Student: The target is an aldolase from Alphaproteobacteria, possibly just one domain of it.

Target sequence: MSFDDRKKASEKKFEMDQQSMFKIEARASKLIGAWAAEKMGLEGDAIAEYAKEVVVANLDEPGYDDVKRKLMGDFSEYEVSVSEHEIDHMIIKFVEMATEQVLQDTKG

Starting nanobody: EVKLVESGGGLVQPGGSLRLSCAASGSLSDLLATGWYRQTPGKQRDLVADIFVNGRANYGDSVKGRFTISRDNTKNTVYLQMNSLKPEDTAVYYCYGMDFGLDEYWGQGTQVTVSS

The predicted pose of the binder on its target:
Amino acid sequence: MSFDDRKKASEKKFEMDQQSMFKIEARASKLIGAWAAEKMGLEGDAIAEYAKEVVVANLDEPGYDDVKRKLMGDFSEYEVSVSEHEIDHMIIKFVEMATEQVLQDTKG
Amino acid sequence: EVKLVESGGGLVQPGGSLRLSCAASGSLSDLLATGWYRQTPGKQRDLVADIFVNGRANYGDSVKGRFTISRDNTKNTVYLQMNSLKPEDTAVYYCYGMDFGLDEYWGQGTQVTVSS
């Protein structure tokens, strides 16, 4: 196997991993957003609309810093008593759920 | 359910240009991502370009600097401007969409052939 063949294989795996990670982040952000919407007392279509806002907030940078920043601001506005530590915990939980869901869909 | 319809494919000489269009049956703001993939016989579909609902675009390495993706939300249409075309760009080009539920939608494909 040449150096070029190893580079091609690594690059293809990297692309597949990045697409899976993007789907995981988008799904996690949607789950986080629905949870946060319920904490803020939103109902019906407003839950789905807020979840979309959280997904869009996640598009600017990899990771969940933008999501966390949005939730802290919105919780402050809605007077929701949820700590930064609890938000961090819920992000971890929903990332795990999203990972399982995305891998199940990909295996499909 | 979103339907995607491509147009604008055809035969072009090397160095030429084409503009692909993809009309969506619904609002582009309901799609998290839209874009273009291409496929040659016997190979997997490769990302050409996509654009997120917030306007950020991504490009495959082989097309950076030559192709530009854009969208018109009022016409619910995504465009791929392809400049400096090479024979290696010959493929079936598929419009692609992903909604916020991560369901994926594909168009029927349009042939692009770059040949002397």

Where is the site?

Tutor: It spans the target's helical residues from Gln19 to Lys30 and Lys52 to Leu59, plus loop residues Asp60 and Glu61. Numbering is sequential along each chain, not by an antibody scheme. All structures and outcomes here are computed rather than measured.

Student: The nanobody's Phe100, in CDR3, rests against target Lys52, Val55 and Val56. Does Phe100→Asn raise, lower or preserve predicted binding?

Tutor: Lowers it. No reliable pose emerges, probably because a small polar amide cannot cover the valines as the ring does.

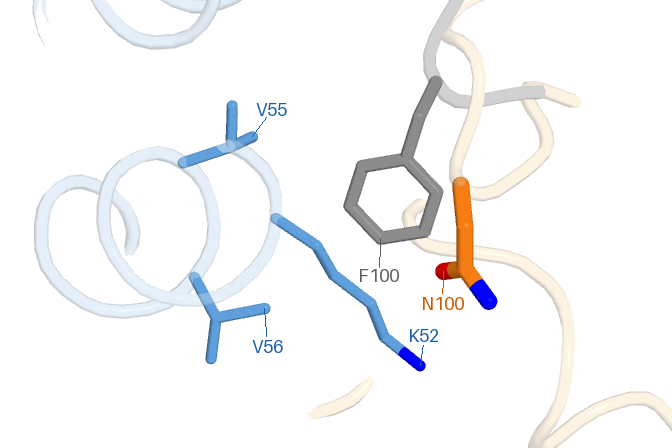
Phe100→Asn near target Lys52, Val55 and Val56, with the old side chain gray, the new one orange and target residues blue. Throughout, dashed lines are the polar contacts of just the one model drawn; a bond that most other predictions lack is treated as absent in the text.

Student: Leu102, also in CDR3, lies against target Lys23 and Arg27. What would you anticipate from Leu102→Phe?

Tutor: A predicted improvement, making this the baseline, our best design so far. The ring meets target Ala26, Arg27 and Lys30, likely suiting the nonpolar stretches of those side chains. The nanobody's Phe100 also gains a backbone hydrogen bond to Lys30.

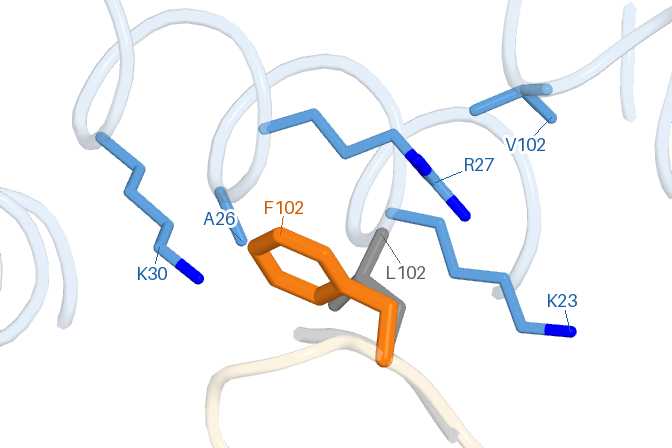
Leu102→Phe beside target Lys23, Ala26, Arg27 and Lys30.

Student: In CDR3, Met98 contacts target Phe22 and Lys23, while Gly101 grazes Lys30. Does Met98→Leu/Gly101→Asp improve or worsen modelled binding?

Tutor: Improves it, and both join the baseline. Leu98 only brushes Phe22, while Asp101 forms a salt bridge with Lys30. That charge pairing could help, but neither substitution can be credited separately.

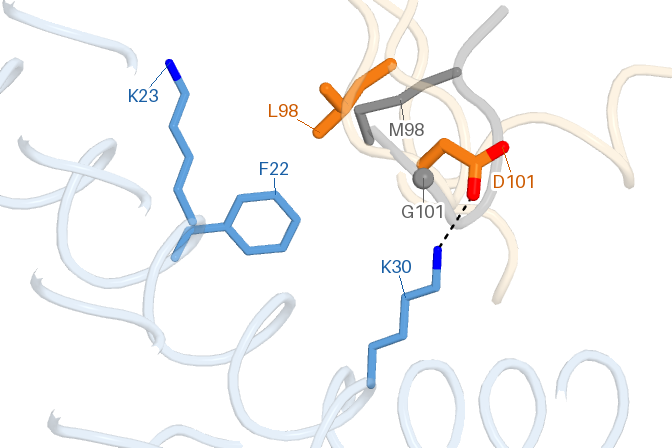
Met98→Leu/Gly101→Asp with target Phe22, Lys23 and Lys30.

Student: Leu32, in CDR1, nestles against target Phe22, Val55 and Leu59. With Leu32→Gln, is predicted binding tightened or loosened?

Tutor: Loosened considerably, so leucine stays. Glutamine makes only glancing contact with those three and Ala26. Its amide seems poorly suited to this greasy patch.

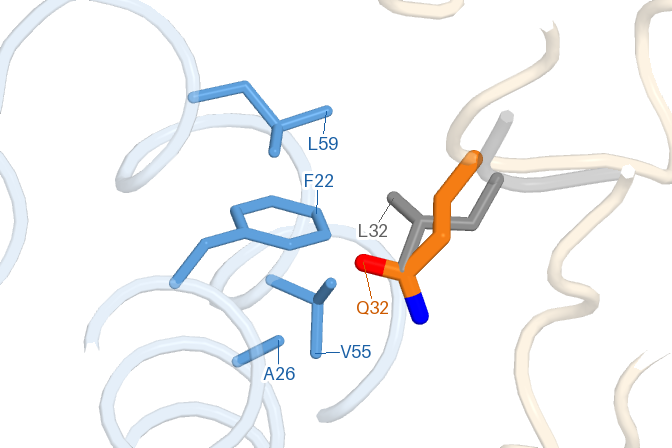
Leu32→Gln among target Phe22, Ala26, Val55 and Leu59.

Student: Leu98 just brushes target Phe22. Is the Leu98→Val mutant expected to bind worse?

Tutor: Yes, worse, so we keep leucine. Valine has no lasting target contact. It may be too short, or its branching near the backbone may alter the loop.

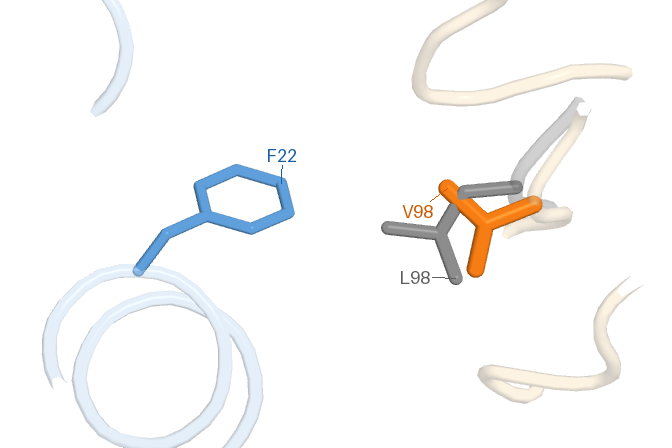
Leu98→Val near target Phe22.

Student: Back at Leu32, against target Phe22, Val55 and Leu59, does Leu32→Phe raise, lower or preserve predicted binding?

Tutor: Lowers it sharply. The ring meets Phe22 and Ala26 but gives up Val55 and Leu59. Taken with glutamine, this suggests that leucine's shape matters as well as its hydrophobicity.

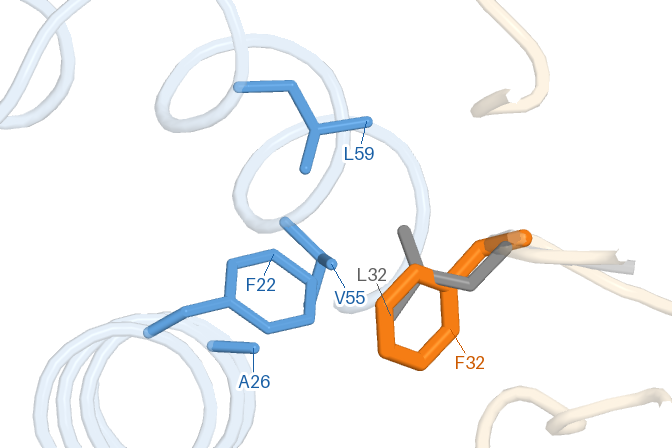
Leu32→Phe among target Phe22, Ala26, Val55 and Leu59.

Student: Asp101 pairs with target Lys30, and Phe102 covers Ala26, Arg27 and Lys30. What would you anticipate from Asp101→Leu/Phe102→Gly?

Tutor: A steep predicted decline, with no dependable pose. The charge and the ring disappear together, so this mutant cannot apportion the loss.

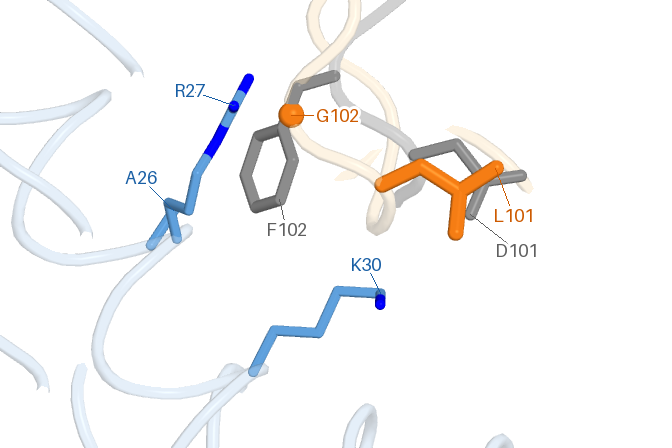
Asp101→Leu/Phe102→Gly near target Ala26, Arg27 and Lys30.

Student: Phe100 sits on target Lys52, Val55 and Val56, and both its backbone and Asp101 engage Lys30. Does Phe100→Thr/Asp101→Tyr improve or worsen modelled binding?

Tutor: Worsens it greatly, again without a trustworthy pose. Threonine offers less nonpolar surface, and tyrosine lacks the negative charge. Either could contribute.

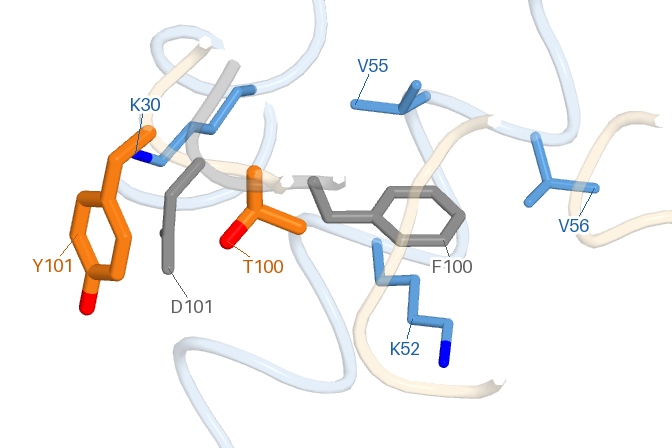
Phe100→Thr/Asp101→Tyr near target Lys30, Lys52, Val55 and Val56.

Student: With Phe102→Gly alone, removing the ring from target Ala26, Arg27 and Lys30, is predicted binding tightened or loosened?

Tutor: Much loosened. Glycine merely skims Lys23 and Ala26. Elsewhere, the nanobody's Tyr37, Phe52 and Asn54 lose contacts with target Gln19, Phe22 and Leu59, respectively. Its Arg56 gains a salt bridge to Asp60 and its Glu104 a hydrogen bond to Gln19, without making up the loss. The ring may steady the whole interface, so it stays.

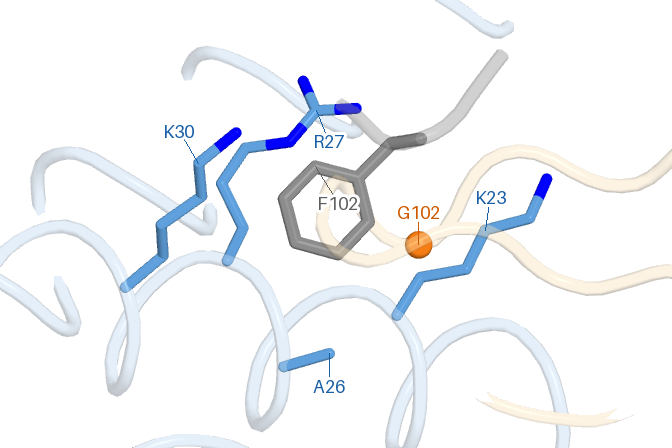
Phe102→Gly beside target Lys23, Ala26, Arg27 and Lys30.

Student: Asn54, in CDR2, leans on target Leu59 and hydrogen-bonds to Asp60. Is the Asn54→Met mutant expected to bind worse?

Tutor: Yes, far worse. Methionine touches both but cannot donate that hydrogen bond, a plausible cause. The nanobody's Leu32 also loses target Val55, and its Tyr37 loses the bond to Gln19.

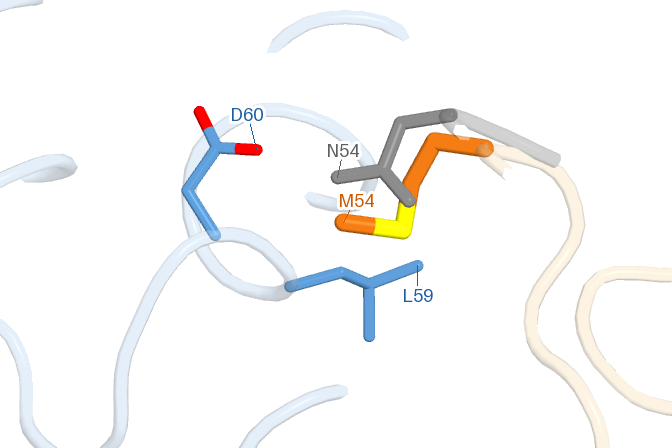
Asn54→Met beside target Leu59 and Asp60.

Student: Starting again from Asn54, on target Leu59 and Asp60, does Asn54→Lys raise, lower or preserve predicted binding?

Tutor: Lowers it, though less than methionine does. Lysine forms a salt bridge with Asp60 and lies against Val56 instead of Leu59. Compact asparagine seems better at combining a polar bond with Leu59 contact, and it remains.

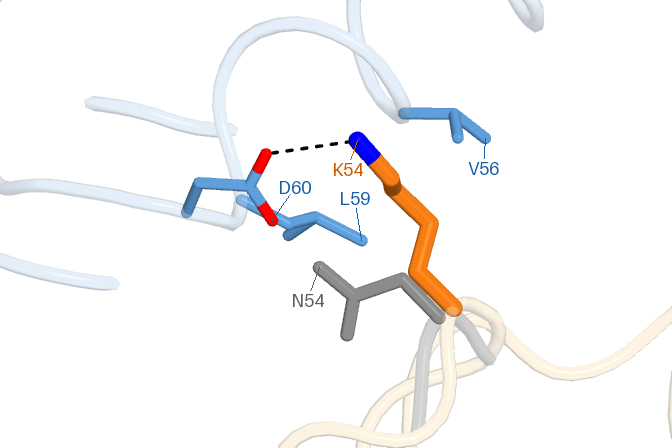
Asn54→Lys with target Val56, Leu59 and Asp60.

Student: Ala33, in CDR1, has no consistent target contact. What would you anticipate from Ala33→Gln?

Tutor: A predicted improvement, which enters the baseline. Glutamine hydrogen-bonds to target Gln19 and rests on Phe22, apparently using space that alanine cannot reach. The nanobody's Tyr96 also replaces Tyr37 in bonding to Gln19.

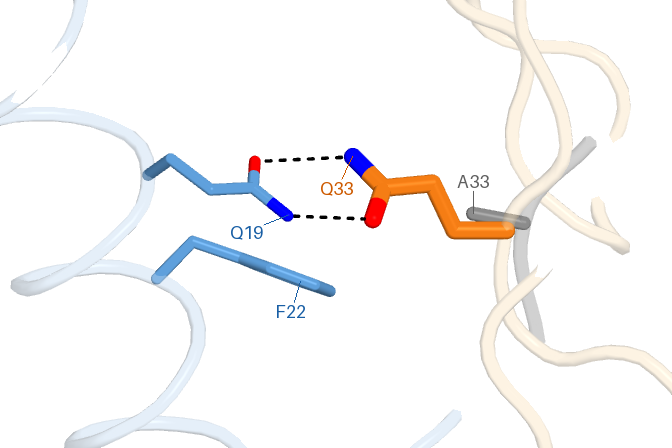
Ala33→Gln beside target Gln19 and Phe22.

Student: Arg56, in CDR2, hydrogen-bonds to the target backbone at Leu59 and Asp60 and lies against Asp60. Does Arg56→Asn improve or worsen modelled binding?

Tutor: Neither; it looks neutral, and the baseline keeps arginine. Asparagine only grazes those residues, so the bonds may add little, perhaps because water competes for them.

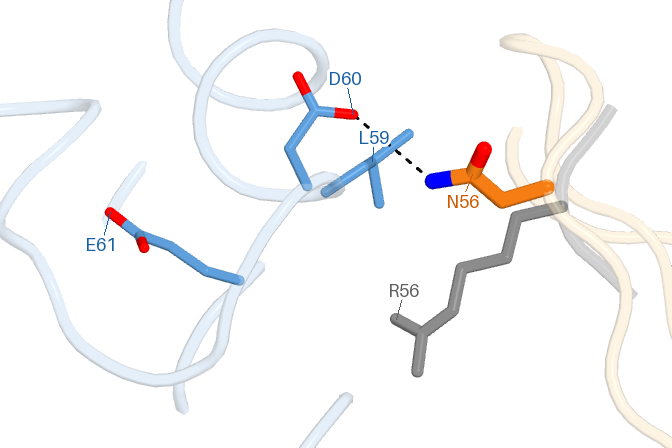
Arg56→Asn near target Leu59, Asp60 and Glu61.

Student: Returning to Leu98 and its light touch on target Phe22, does Leu98→Arg tighten or loosen predicted binding?

Tutor: Loosens it a great deal. Arginine finds no stable target contact. The nanobody's Phe102 gains target Lys23, but Gln33 loses its bond to Gln19, Asn54 slips off Leu59, and Arg56 no longer lies against Asp60. Leucine's own contact hardly explains this. Given the valine result too, it may help shape the nanobody's binding surface.

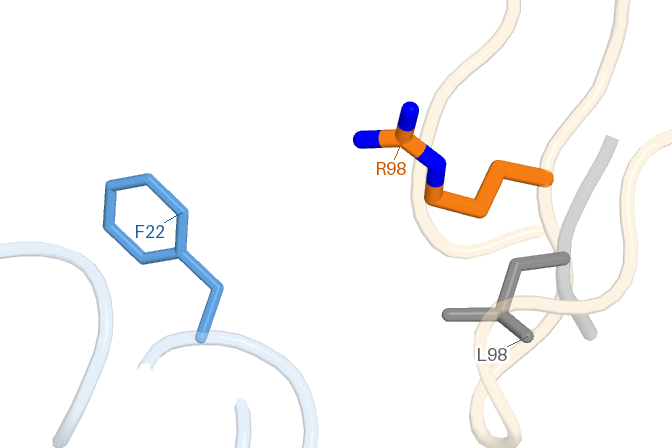
Leu98→Arg near target Phe22.

Student: Val53, in CDR2, skims target Val56 and Leu59. Is the Val53→His mutant expected to bind worse?

Tutor: No, about equally, so valine stays. Histidine sits more fully against Val56, yet that contact brings no evident benefit.

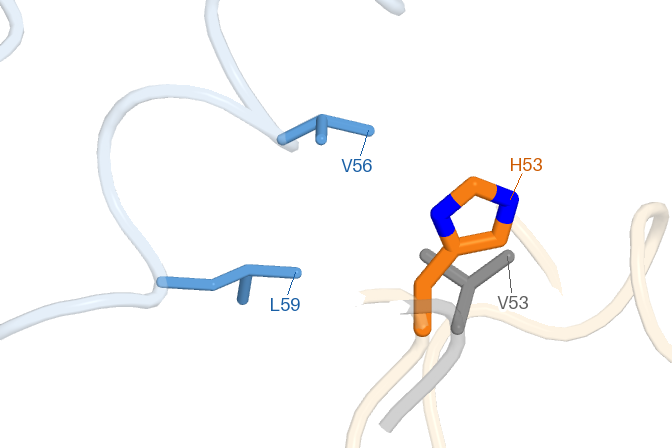
Val53→His near target Val56 and Leu59.

Student: Gln33 engages target Gln19 and Phe22, and Arg56 holds the backbone of Leu59 and Asp60. Does Gln33→Lys/Arg56→Ser raise, lower or preserve predicted binding?

Tutor: Lowers it sharply. Lys33 only brushes Phe22, Ser56 has no sustained contact, and the nanobody's Tyr96 loses its bond to Gln19. Since position 56 tolerates asparagine, the lysine is the likelier cause, but this pair cannot establish that.

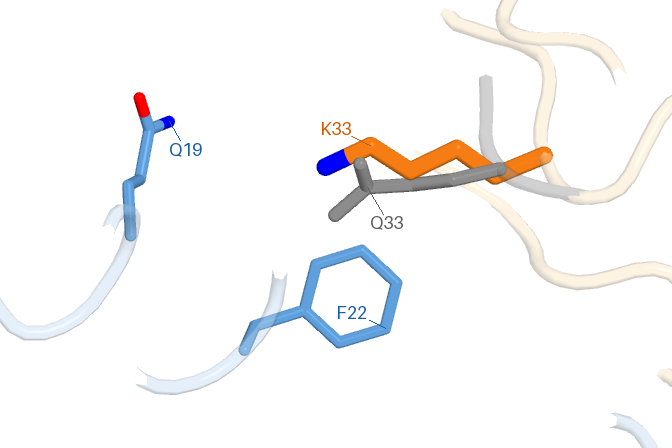
Gln33→Lys with target Gln19 and Phe22.

Student: Which design comes out best overall?

Tutor: The one carrying Ala33→Gln/Met98→Leu/Gly101→Asp/Leu102→Phe. It is predicted to bind far better than the starting nanobody, with a confidently modelled interface.

Final sequence: EVKLVESGGGLVQPGGSLRLSCAASGSLSDLLQTGWYRQTPGKQRDLVADIFVNGRANYGDSVKGRFTISRDNTKNTVYLQMNSLKPEDTAVYYCYGLDFDFDEYWGQGTQVTVSS

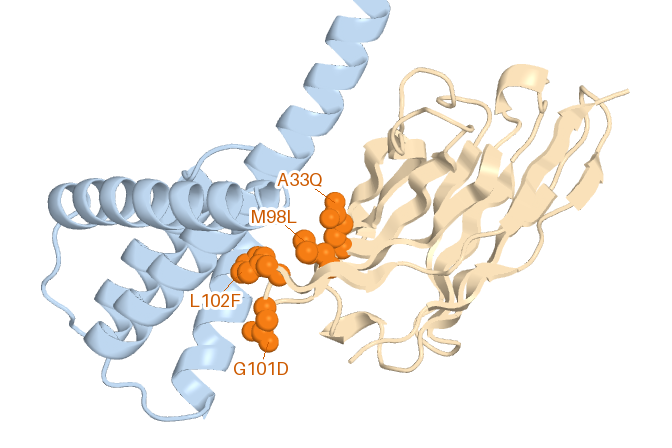
The final complex, with the target pale blue, the nanobody pale orange and the side chains that differ from the start as orange spheres.

Student: What does this target want from a binder?

Tutor: The predictions favor three well-fitted hydrophobic side chains: Leu32 on target Phe22, Val55 and Leu59; Phe100 on Lys52, Val55 and Val56; and Phe102 on Ala26, Arg27 and Lys30. Around them, they favor amides, with Gln33 bonding to target Gln19 and Asn54 to Asp60. Asp101 complements target Lys30, though its contribution is never isolated. The nanobody's Phe52 on Phe22 and Leu59, and Glu104 paired with Lys23, also take part but go untested.

Position 98 prefers leucine to valine or arginine despite its slight contact, while 53 and 56 each tolerate an alternative. The predictions argue against trading either anchoring ring for a small residue, making position 32 polar or bulkier, or lengthening position 54, even to gain a salt bridge.